The target was a PcfJ-like protein from Bacteroidia.

Target sequence: MQAQRDKEAEAQRRQKAIENEERFQALKAPFFGIAFTDGTIEVRVLESVAEYMEEGKALHHCVFTNEYYLKEQSLILSASIEGKRIETIEVSLETIKVIQCRGLQNKNTEYHDRIIDLVNANQQVFRDRMKAIA

Starting minibinder sequence: SLEPTPEEEARARRKARAWYRLVREADDPRPIAEQVLRLFRRREARAEGPAAIRFFRRLRELSEEELAGV

Co-folded model of the target and the binder:
């Protein structure tokens, strides 16, 4: 039955999230705890594979299903206002620049340029974390 | 101190809640909850430095409270 196969696929994704968490942390834990704000928009680094799943579900995009948590050269941030997710950001770990920034269903919100400006204004915190692990 | 900072507490609560939601949505959540608790106990055992030790201890405590009732 199609409904049973959907349940089985979801169970497999939950199991895979547990199995991938240690690899994800090996790749990204040096950046955990990073968060910044302009007083309205809060941006923070996602800190678990379960949070990637929540981000992708909330904004209806593929950040979890395309396994962005395993991309070694990028880091995923979440932007929110008053606790509501508004856009997801991918930052290059090679250049510390925004690769993409997308909201619900991969569309930009009215906050798009502000989010990019906020991330770019805080590049030094990422550079400092990279230096601490070198 | 043995107590987590407010930032460590908030991070631990977010992480515990995210995993709790993943677990409670399962048709059979208890085996998954046990796996998550084993993961967090392993992370606590490997934690180095006072901030990591405080954080992973708190994460394990919160997860035991939420996942043990699953």
């Amino acid at each position: 039955m199609q409904a049973q196969r959907d349940k089985e696929a979801e169970a497999q994704r939950r199991q895979k999230a547990i199995e991938n968490e240690e690899r994800f942390q090996a790749l990204k834990a040096p950046f955990f705890g990073i968060a910044f704000t302009d007083g309205t928009i809060e941006v923070r680094v996602l800190e678990s594979v379960a949070e990637y799943m929540e981000e992708g579900k909330a904004l209806h995009h593929c950040v979890f299903t395309n396994e962005y948590y395993l991309k070694e050269q990028s880091l995923i941030l979440s932007a929110s206002i008053e606790g509501k997710r508004i856009e997801t950001i991918e930052v290059s770990l090679e250049t510390i620049k925004v690769i993409q920034c997308r909201g619900l269903q991969n569309k930009n919100t009215e906050y798009h340029d502000r989010i990019i400006d906020l991330v770019n204004a805080n590049q030094q915190v990422f550079r400092d974390r990279m230096k601490a692990i070198a | 101190s043995l107590e987590p900072t407010p930032e460590e507490e908030a991070r631990a609560r977010r992480k515990a809640r995210a995993w709790y939601r993943l677990v409670r949505e399962a048709d059979d959540p208890r085996p998954i909850a046990e796996q998550v608790l084993r993961l967090f106990r392993r992370r606590e055992a490997r934690a180095e430095g006072p901030a990591a030790i405080r954080f992973f201890r708190r994460l394990r405590e919160l997860s035991e409270e939420e996942l043990a009732g699953v």

All structures and binding outcomes here were predicted by computer, and none was measured.

The first trial changed the binder's Ala18 to Lys, Glu25 to Val and Gln35 to Ser. Predicted affinity fell sharply, and the starting design remained the incumbent, the best so far. Ala18 had rested against target Ala50, Glu25 had formed a salt bridge with target Lys57, and Gln35 had hydrogen-bonded to target Gln15. The variant could not be placed reliably, so crowding by the lysine and loss of the polar contacts were only possible causes.

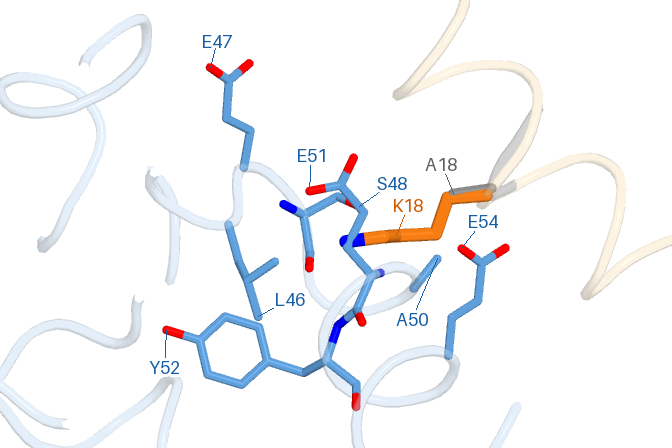
Ala18 to Lys, overlaid on the earlier pose near target Ser48, Ala50 and Glu51, with the old side chain gray, the new one orange and target residues blue. Each close-up shows one of several predicted models, with close polar atoms joined by dashes; the text counts only contacts that most of the models share.

The second trial changed Gln35 to Glu in the binder's second helix. The modelled interaction got much stronger, and this variant became the incumbent. Glutamate kept the hydrogen bond to target Gln15 and the packing against target Ile18, so its own contacts did not explain the gain. Elsewhere, binder Arg14 reached target Glu51 and binder Arg46 formed a salt bridge with target Glu22, suggesting an indirect benefit.

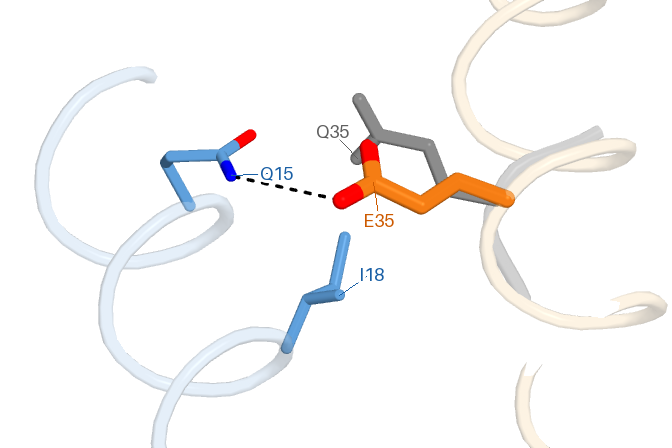
Gln35 to Glu, beside target Gln15 and Ile18.

Next came Arg14 to Tyr, Leu39 to Tyr and Arg42 to Asn, a set expected to reduce affinity greatly. In the incumbent, binder Arg14 lay against target Arg44 and Glu51, Leu39 against target Glu21 and Glu22, and Arg42 paired with target Glu22. No dependable complex emerged. Removing positive charges near these glutamates may have been costly, as may the bulkier ring at position 39.

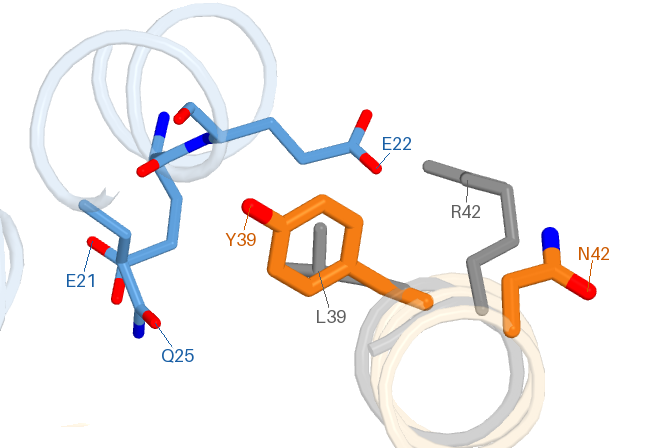
Leu39 to Tyr and Arg42 to Asn, overlaid on the earlier pose near target Glu21, Glu22 and Gln25.

The fourth trial combined Lys15 to Arg, Glu35 to Pro and Arg43 to Gly. The result was expected to be a far weaker binder. Lys15 had engaged target Glu21, Glu47 and Ser48, and Arg43 had hydrogen-bonded to target Gln25, but the variant's position was too uncertain to read new contacts. Proline and glycine both tend to destabilize helices, so the second helix may have suffered.

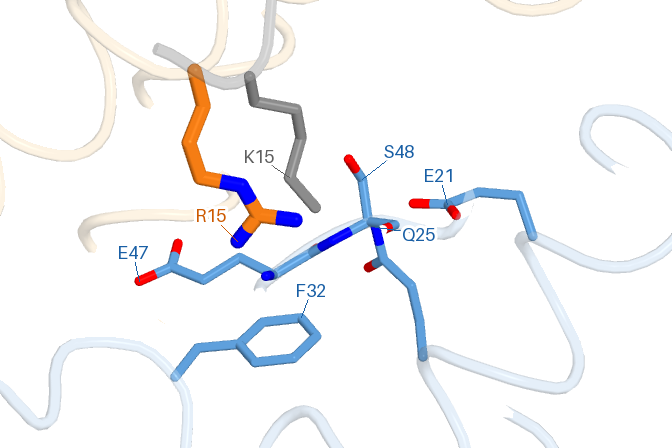
Lys15 to Arg, overlaid on the earlier pose near target Glu21, Glu47 and Ser48.

Phe40 to Arg was then tried alone, and predicted affinity dropped steeply. This second-helix phenylalanine had no consistent contact with the target, yet the variant had no credible binding arrangement. Interface contacts did not explain the loss; in this sequence, the ring may have supported the binder's own fold.

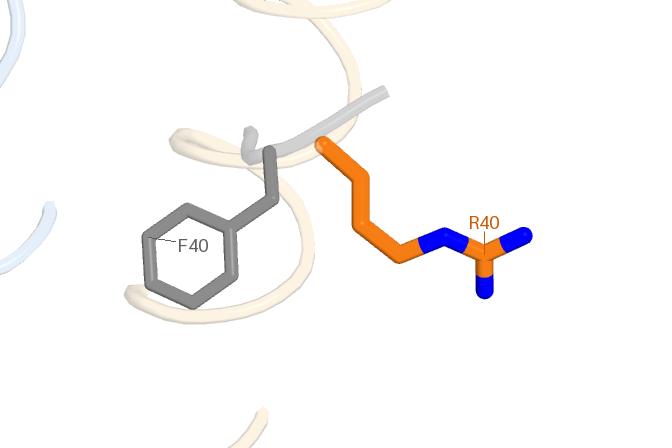
Phe40 to Arg, overlaid on the earlier pose, with no target residue close enough to draw.

The sixth trial made the substitutions Ala18 to Arg, Trp19 to Lys and Glu35 to Gln. Together they were expected to hurt badly. Trp19, on the first helix, had spread across target Ala17, Ile18, Glu21, Ser48 and Ala50, a surface that a slender, charged lysine would probably cover poorly. The set also enlarged position 18 and undid the earlier gain at 35, and no trustworthy complex was available to separate these effects.

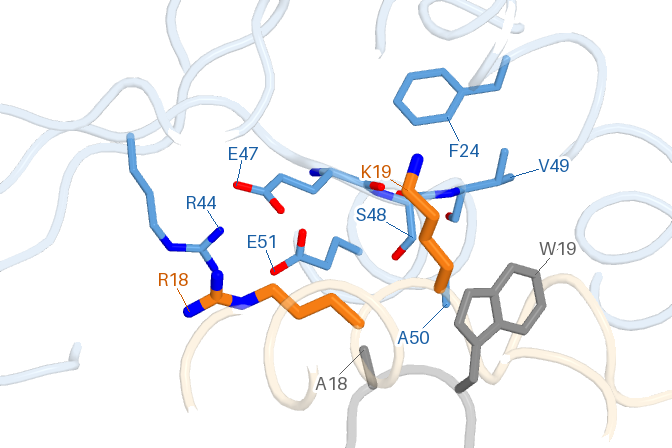
Trp19 to Lys and Ala18 to Arg, overlaid on the earlier pose near target Ser48, Ala50 and Glu51.

With Arg14 to His, Lys15 to Asn and Glu35 to Ser, the modelled interaction became much weaker. His14 hydrogen-bonded to target Arg44 and Glu51, and Asn15 to target Glu47. However, position 15 lost its salt bridge to target Glu21, Ser35 lacked the bond to target Gln15, and binder Arg11 stopped packing against target Glu47. The new hydrogen bonds apparently did not make up for what was given away.

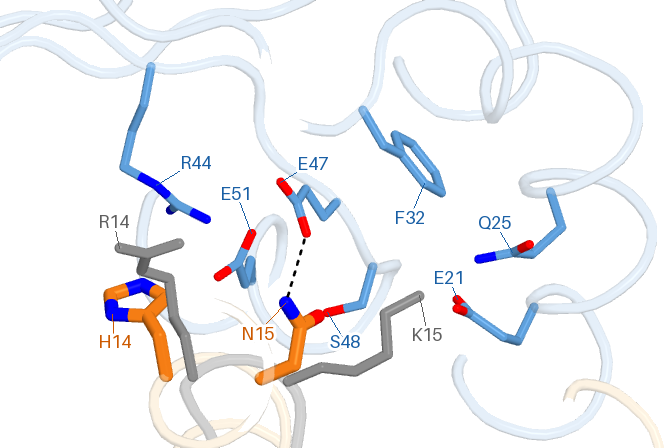
Lys15 to Asn and Arg14 to His, with target Glu21, Arg44, Glu47 and Glu51.

The eighth trial introduced Lys15 to Ile, Arg43 to Ile and Leu62 to Ile. Predicted affinity rose, and all three joined Glu35 in the new incumbent. Ile15 gave up the lysine's polar contacts but stayed against target Glu47, while Ile43 exchanged a hydrogen bond to target Gln25 for packing against target Glu22. Position 62, in the third helix, stayed out of steady contact. Binder Trp19 gained a hydrogen bond to target Glu21, and binder Arg14 took over from Arg11 in pairing with target Glu47. Nonpolar side chains can sit against the carbon stems of glutamates, which may have helped, though no single substitution could be credited.

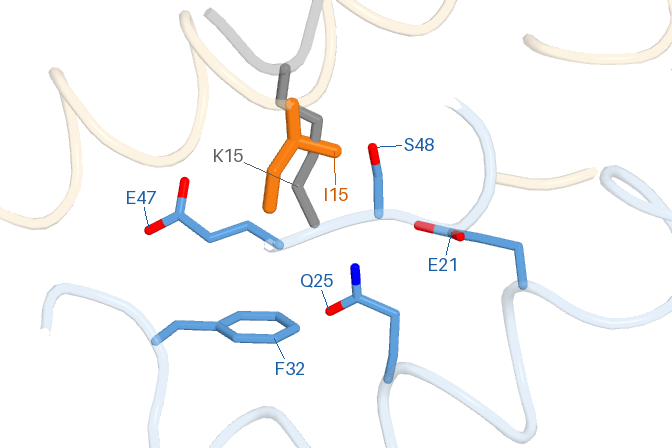
Lys15 to Ile, with target Glu21, Glu47 and Ser48.

Leu22 to Phe, Ile32 to Met and Ala51 to Thr followed, and were expected to reduce affinity. Leu22, on the first helix, had touched target Arg14, Ala50 and Met53. The phenylalanine kept target Met53 but otherwise turned toward target Glu54 and Lys57. Met32, on the second helix, retained target Arg14 and added target Ile18, while Thr51 had no regular partner on the target. Binder Trp19 also lost its new hydrogen bond, and none of the substitutions was kept.

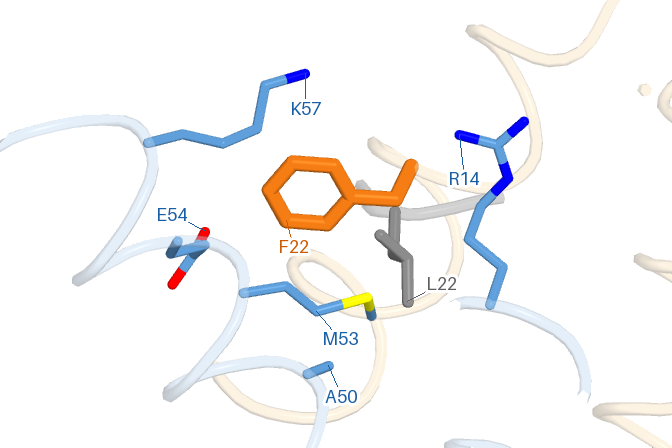
Leu22 to Phe, with target Arg14, Ala50, Met53, Glu54 and Lys57.

The tenth trial isolated Leu22 to Phe, and the modelled interaction got weaker. The ring again lay against target Met53, Glu54 and Lys57, and the bond from binder Trp19 to target Glu21 again disappeared. In this orientation, phenylalanine seemed a poor trade for leucine's contacts with target Arg14 and Ala50, despite new salt bridges elsewhere.

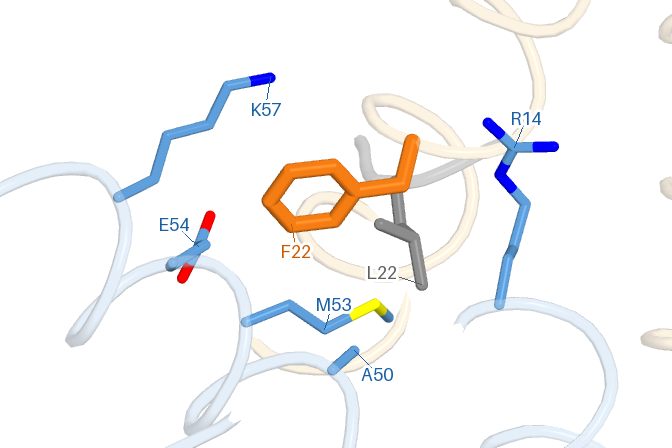
Leu22 to Phe, among target Arg14, Ala50, Met53, Glu54 and Lys57.

When Leu22 to Phe and Ile32 to Met were combined with Phe40 to Arg, predicted affinity was about unchanged, and the incumbent stayed. Here Phe22 kept the leucine's partners, added target Ala17 and Ile18, and made a backbone hydrogen bond with target Arg14. Met32 touched target Arg14 and Ile18, and Arg40 formed a salt bridge with target Glu21. Losses may have offset these gains, since binder Trp19 gave up target Ala17 and its hydrogen bond to target Glu21.

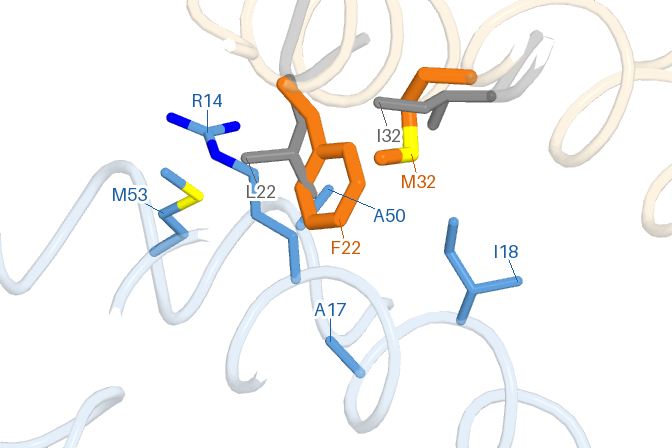
Leu22 to Phe and Ile32 to Met, with target Arg14, Ala17, Ile18, Ala50 and Met53.

The twelfth trial joined Leu22 to Phe and Ile32 to Met with Glu34 to Arg. This variant was expected to be a weaker binder than the incumbent. Met32 again reached target Ile18, but Phe22 touched only target Arg14 and Met53, and position 34 made no lasting target contact before or after. The lost packing against target Ala50 may have contributed.

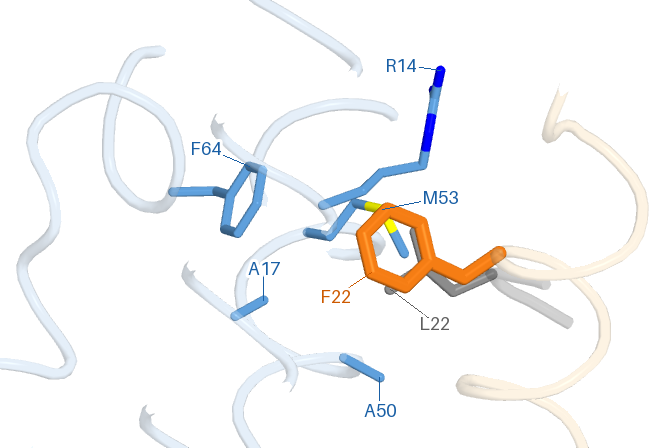
Leu22 to Phe, with target Arg14, Ala17, Ala50 and Met53.

Phe40 to Arg was next tried alone on the current incumbent. The modelled interaction got far weaker. Phe40 had only grazed target Glu21, and the variant could not be positioned with any certainty. Such a faint contact did not explain the loss, and the contrast with the eleventh trial suggested that tolerance for arginine depended on the other binder residues.

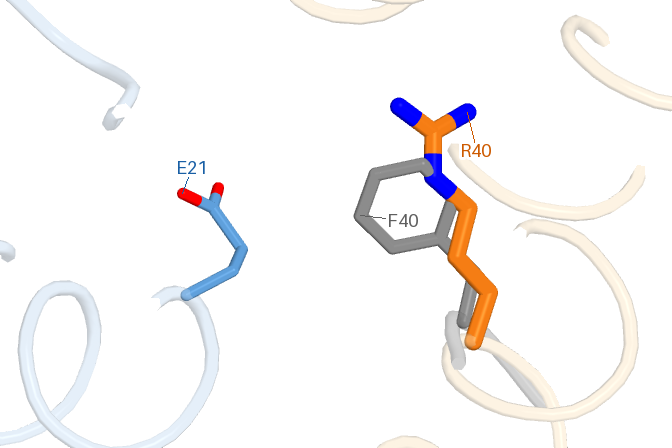
Phe40 to Arg, overlaid on the earlier pose near target Glu21.

The fourteenth trial brought together Leu2 to Arg, Leu22 to Phe and Phe40 to Arg, and predicted affinity fell. Phe22 made the same broad contacts as in the eleventh trial, but neither Arg40 nor the loop residue Arg2 engaged the target steadily. Binder Trp19 again lost target Ala17 and its bond to target Glu21. A well-seated ring was evidently not enough by itself.

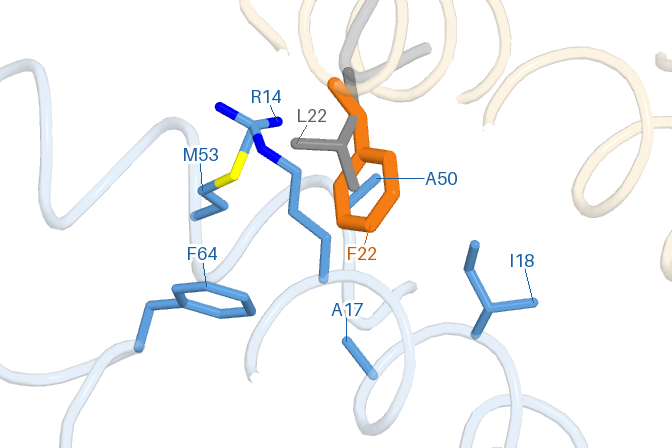
Leu22 to Phe, with target Arg14, Ala17, Ile18, Ala50 and Met53.

Leu22 to Phe and Ile32 to Met were then combined with Ser63 to Leu. The set was expected to enhance affinity, and all three were carried into a new incumbent. Phe22 lay across target Arg14, Ala17, Ile18, Ala50 and Met53 with its backbone hydrogen bond, Met32 covered target Arg14 and Ile18, and binder Arg11 regained its salt bridge to target Glu47. Position 63 had no stable target contact as either residue. Leucine, which favors helices more than serine does, may have steadied the third helix, and keeping Phe40 may have let the broad Phe22 packing pay off.

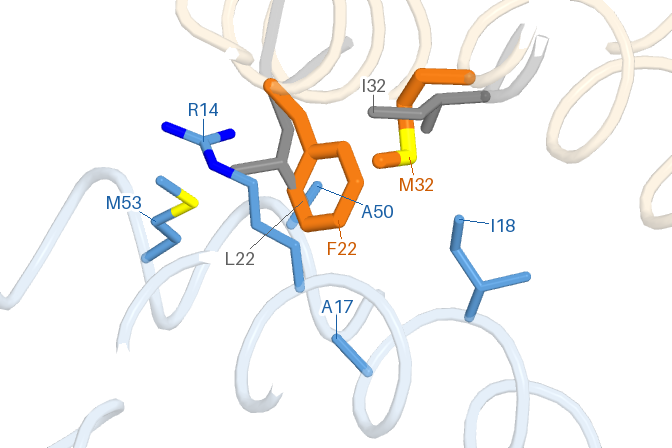
Leu22 to Phe and Ile32 to Met, beside target Arg14, Ala17, Ile18, Ala50 and Met53.

The sixteenth trial changed Arg11 to Tyr in the first helix, a substitution expected to hurt. Arginine had touched target Gly33 and paired with target Glu47, both loop residues. Tyrosine still leaned on that glutamate but lost the salt bridge and the glycine contact, suggesting that charge and reach mattered here. Arg11 was retained.

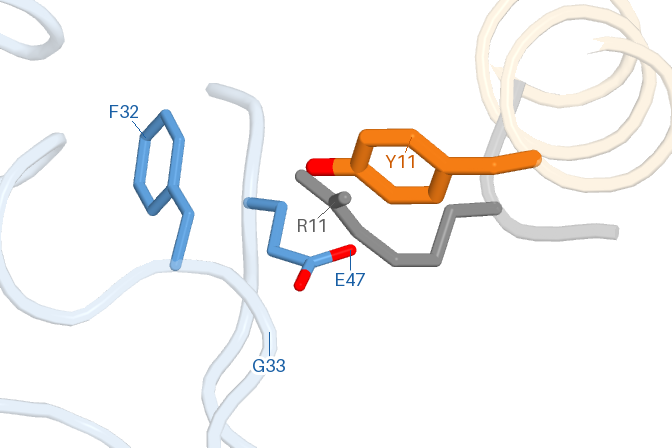
Arg11 to Tyr, with target Phe32, Gly33 and Glu47.

The seventeenth trial changed Glu7 to Leu, Arg21 to Ile and Glu25 to Trp, all in the first helix. Predicted affinity held roughly level, so the incumbent stayed. Position 7 lost a faint contact with target Gly33. The salt bridges from Arg21 to target Glu54 and from Glu25 to target Lys57 vanished, and Ile21 and Trp25 only brushed the target, while binder Trp19 gained target Val49. Those bridges may have contributed little, or their loss may have been compensated.

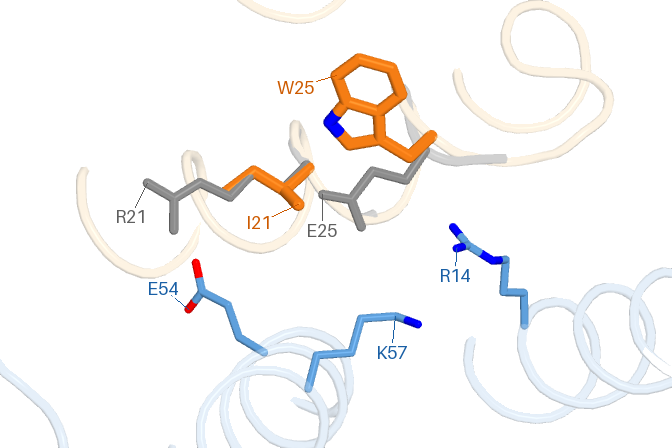
Glu25 to Trp and Arg21 to Ile, with target Arg14, Glu54 and Lys57.

The best design overall came from the fifteenth trial and was expected to be a much stronger binder than the start, with a confidently modelled interface. It carried Lys15 to Ile, Leu22 to Phe, Ile32 to Met, Gln35 to Glu, Arg43 to Ile, Leu62 to Ile and Ser63 to Leu.

Final sequence: SLEPTPEEEARARRIARAWYRFVREADDPRPMAEEVLRLFRRIEARAEGPAAIRFFRRLREILEEELAGV

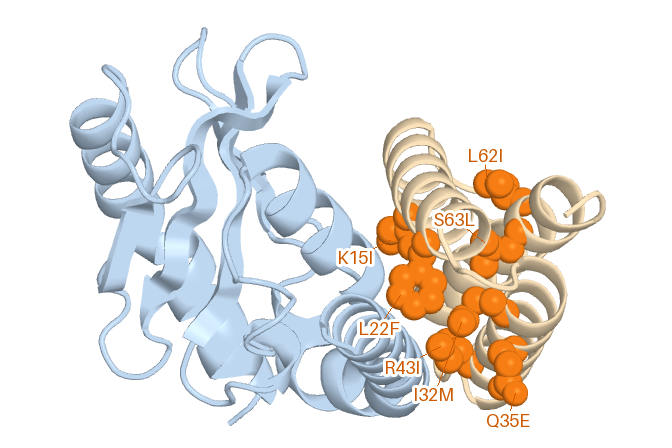
The whole final complex, with the target pale blue, the binder pale orange and side chains that differ from the start as orange spheres.

The predictions favored a binder with a nonpolar center, in which Trp19, Phe22, Met32, Val36 and Leu39 covered the target's helical surface around Arg14, Ile18, Ala50 and Met53, with a small alanine at binder position 18. Phe22 was conditional: it was expected to hurt alone and was part of a gain only alongside Met32 and Leu63. Isoleucines at binder positions 15 and 43, adopted together with Ile62, lay against target Glu47 and Glu22. Glutamate was strongly preferred to glutamine at position 35, although it was not among the final direct contacts.

Around that center, the models favored positive charges facing the target's glutamates: binder Arg11 with target Glu47, binder Arg14 with target Glu51, and binder Arg42 and Arg46 with target Glu22. The salt bridges of binder Arg21 and Glu25 appeared more negotiable. The predictions argued against tyrosine at binder position 11 and against replacing Phe40 with arginine on its own. Less certainly, because these changes came in groups, they also disfavored long, charged residues at 18, lysine at 19, and proline or glycine in the second helix.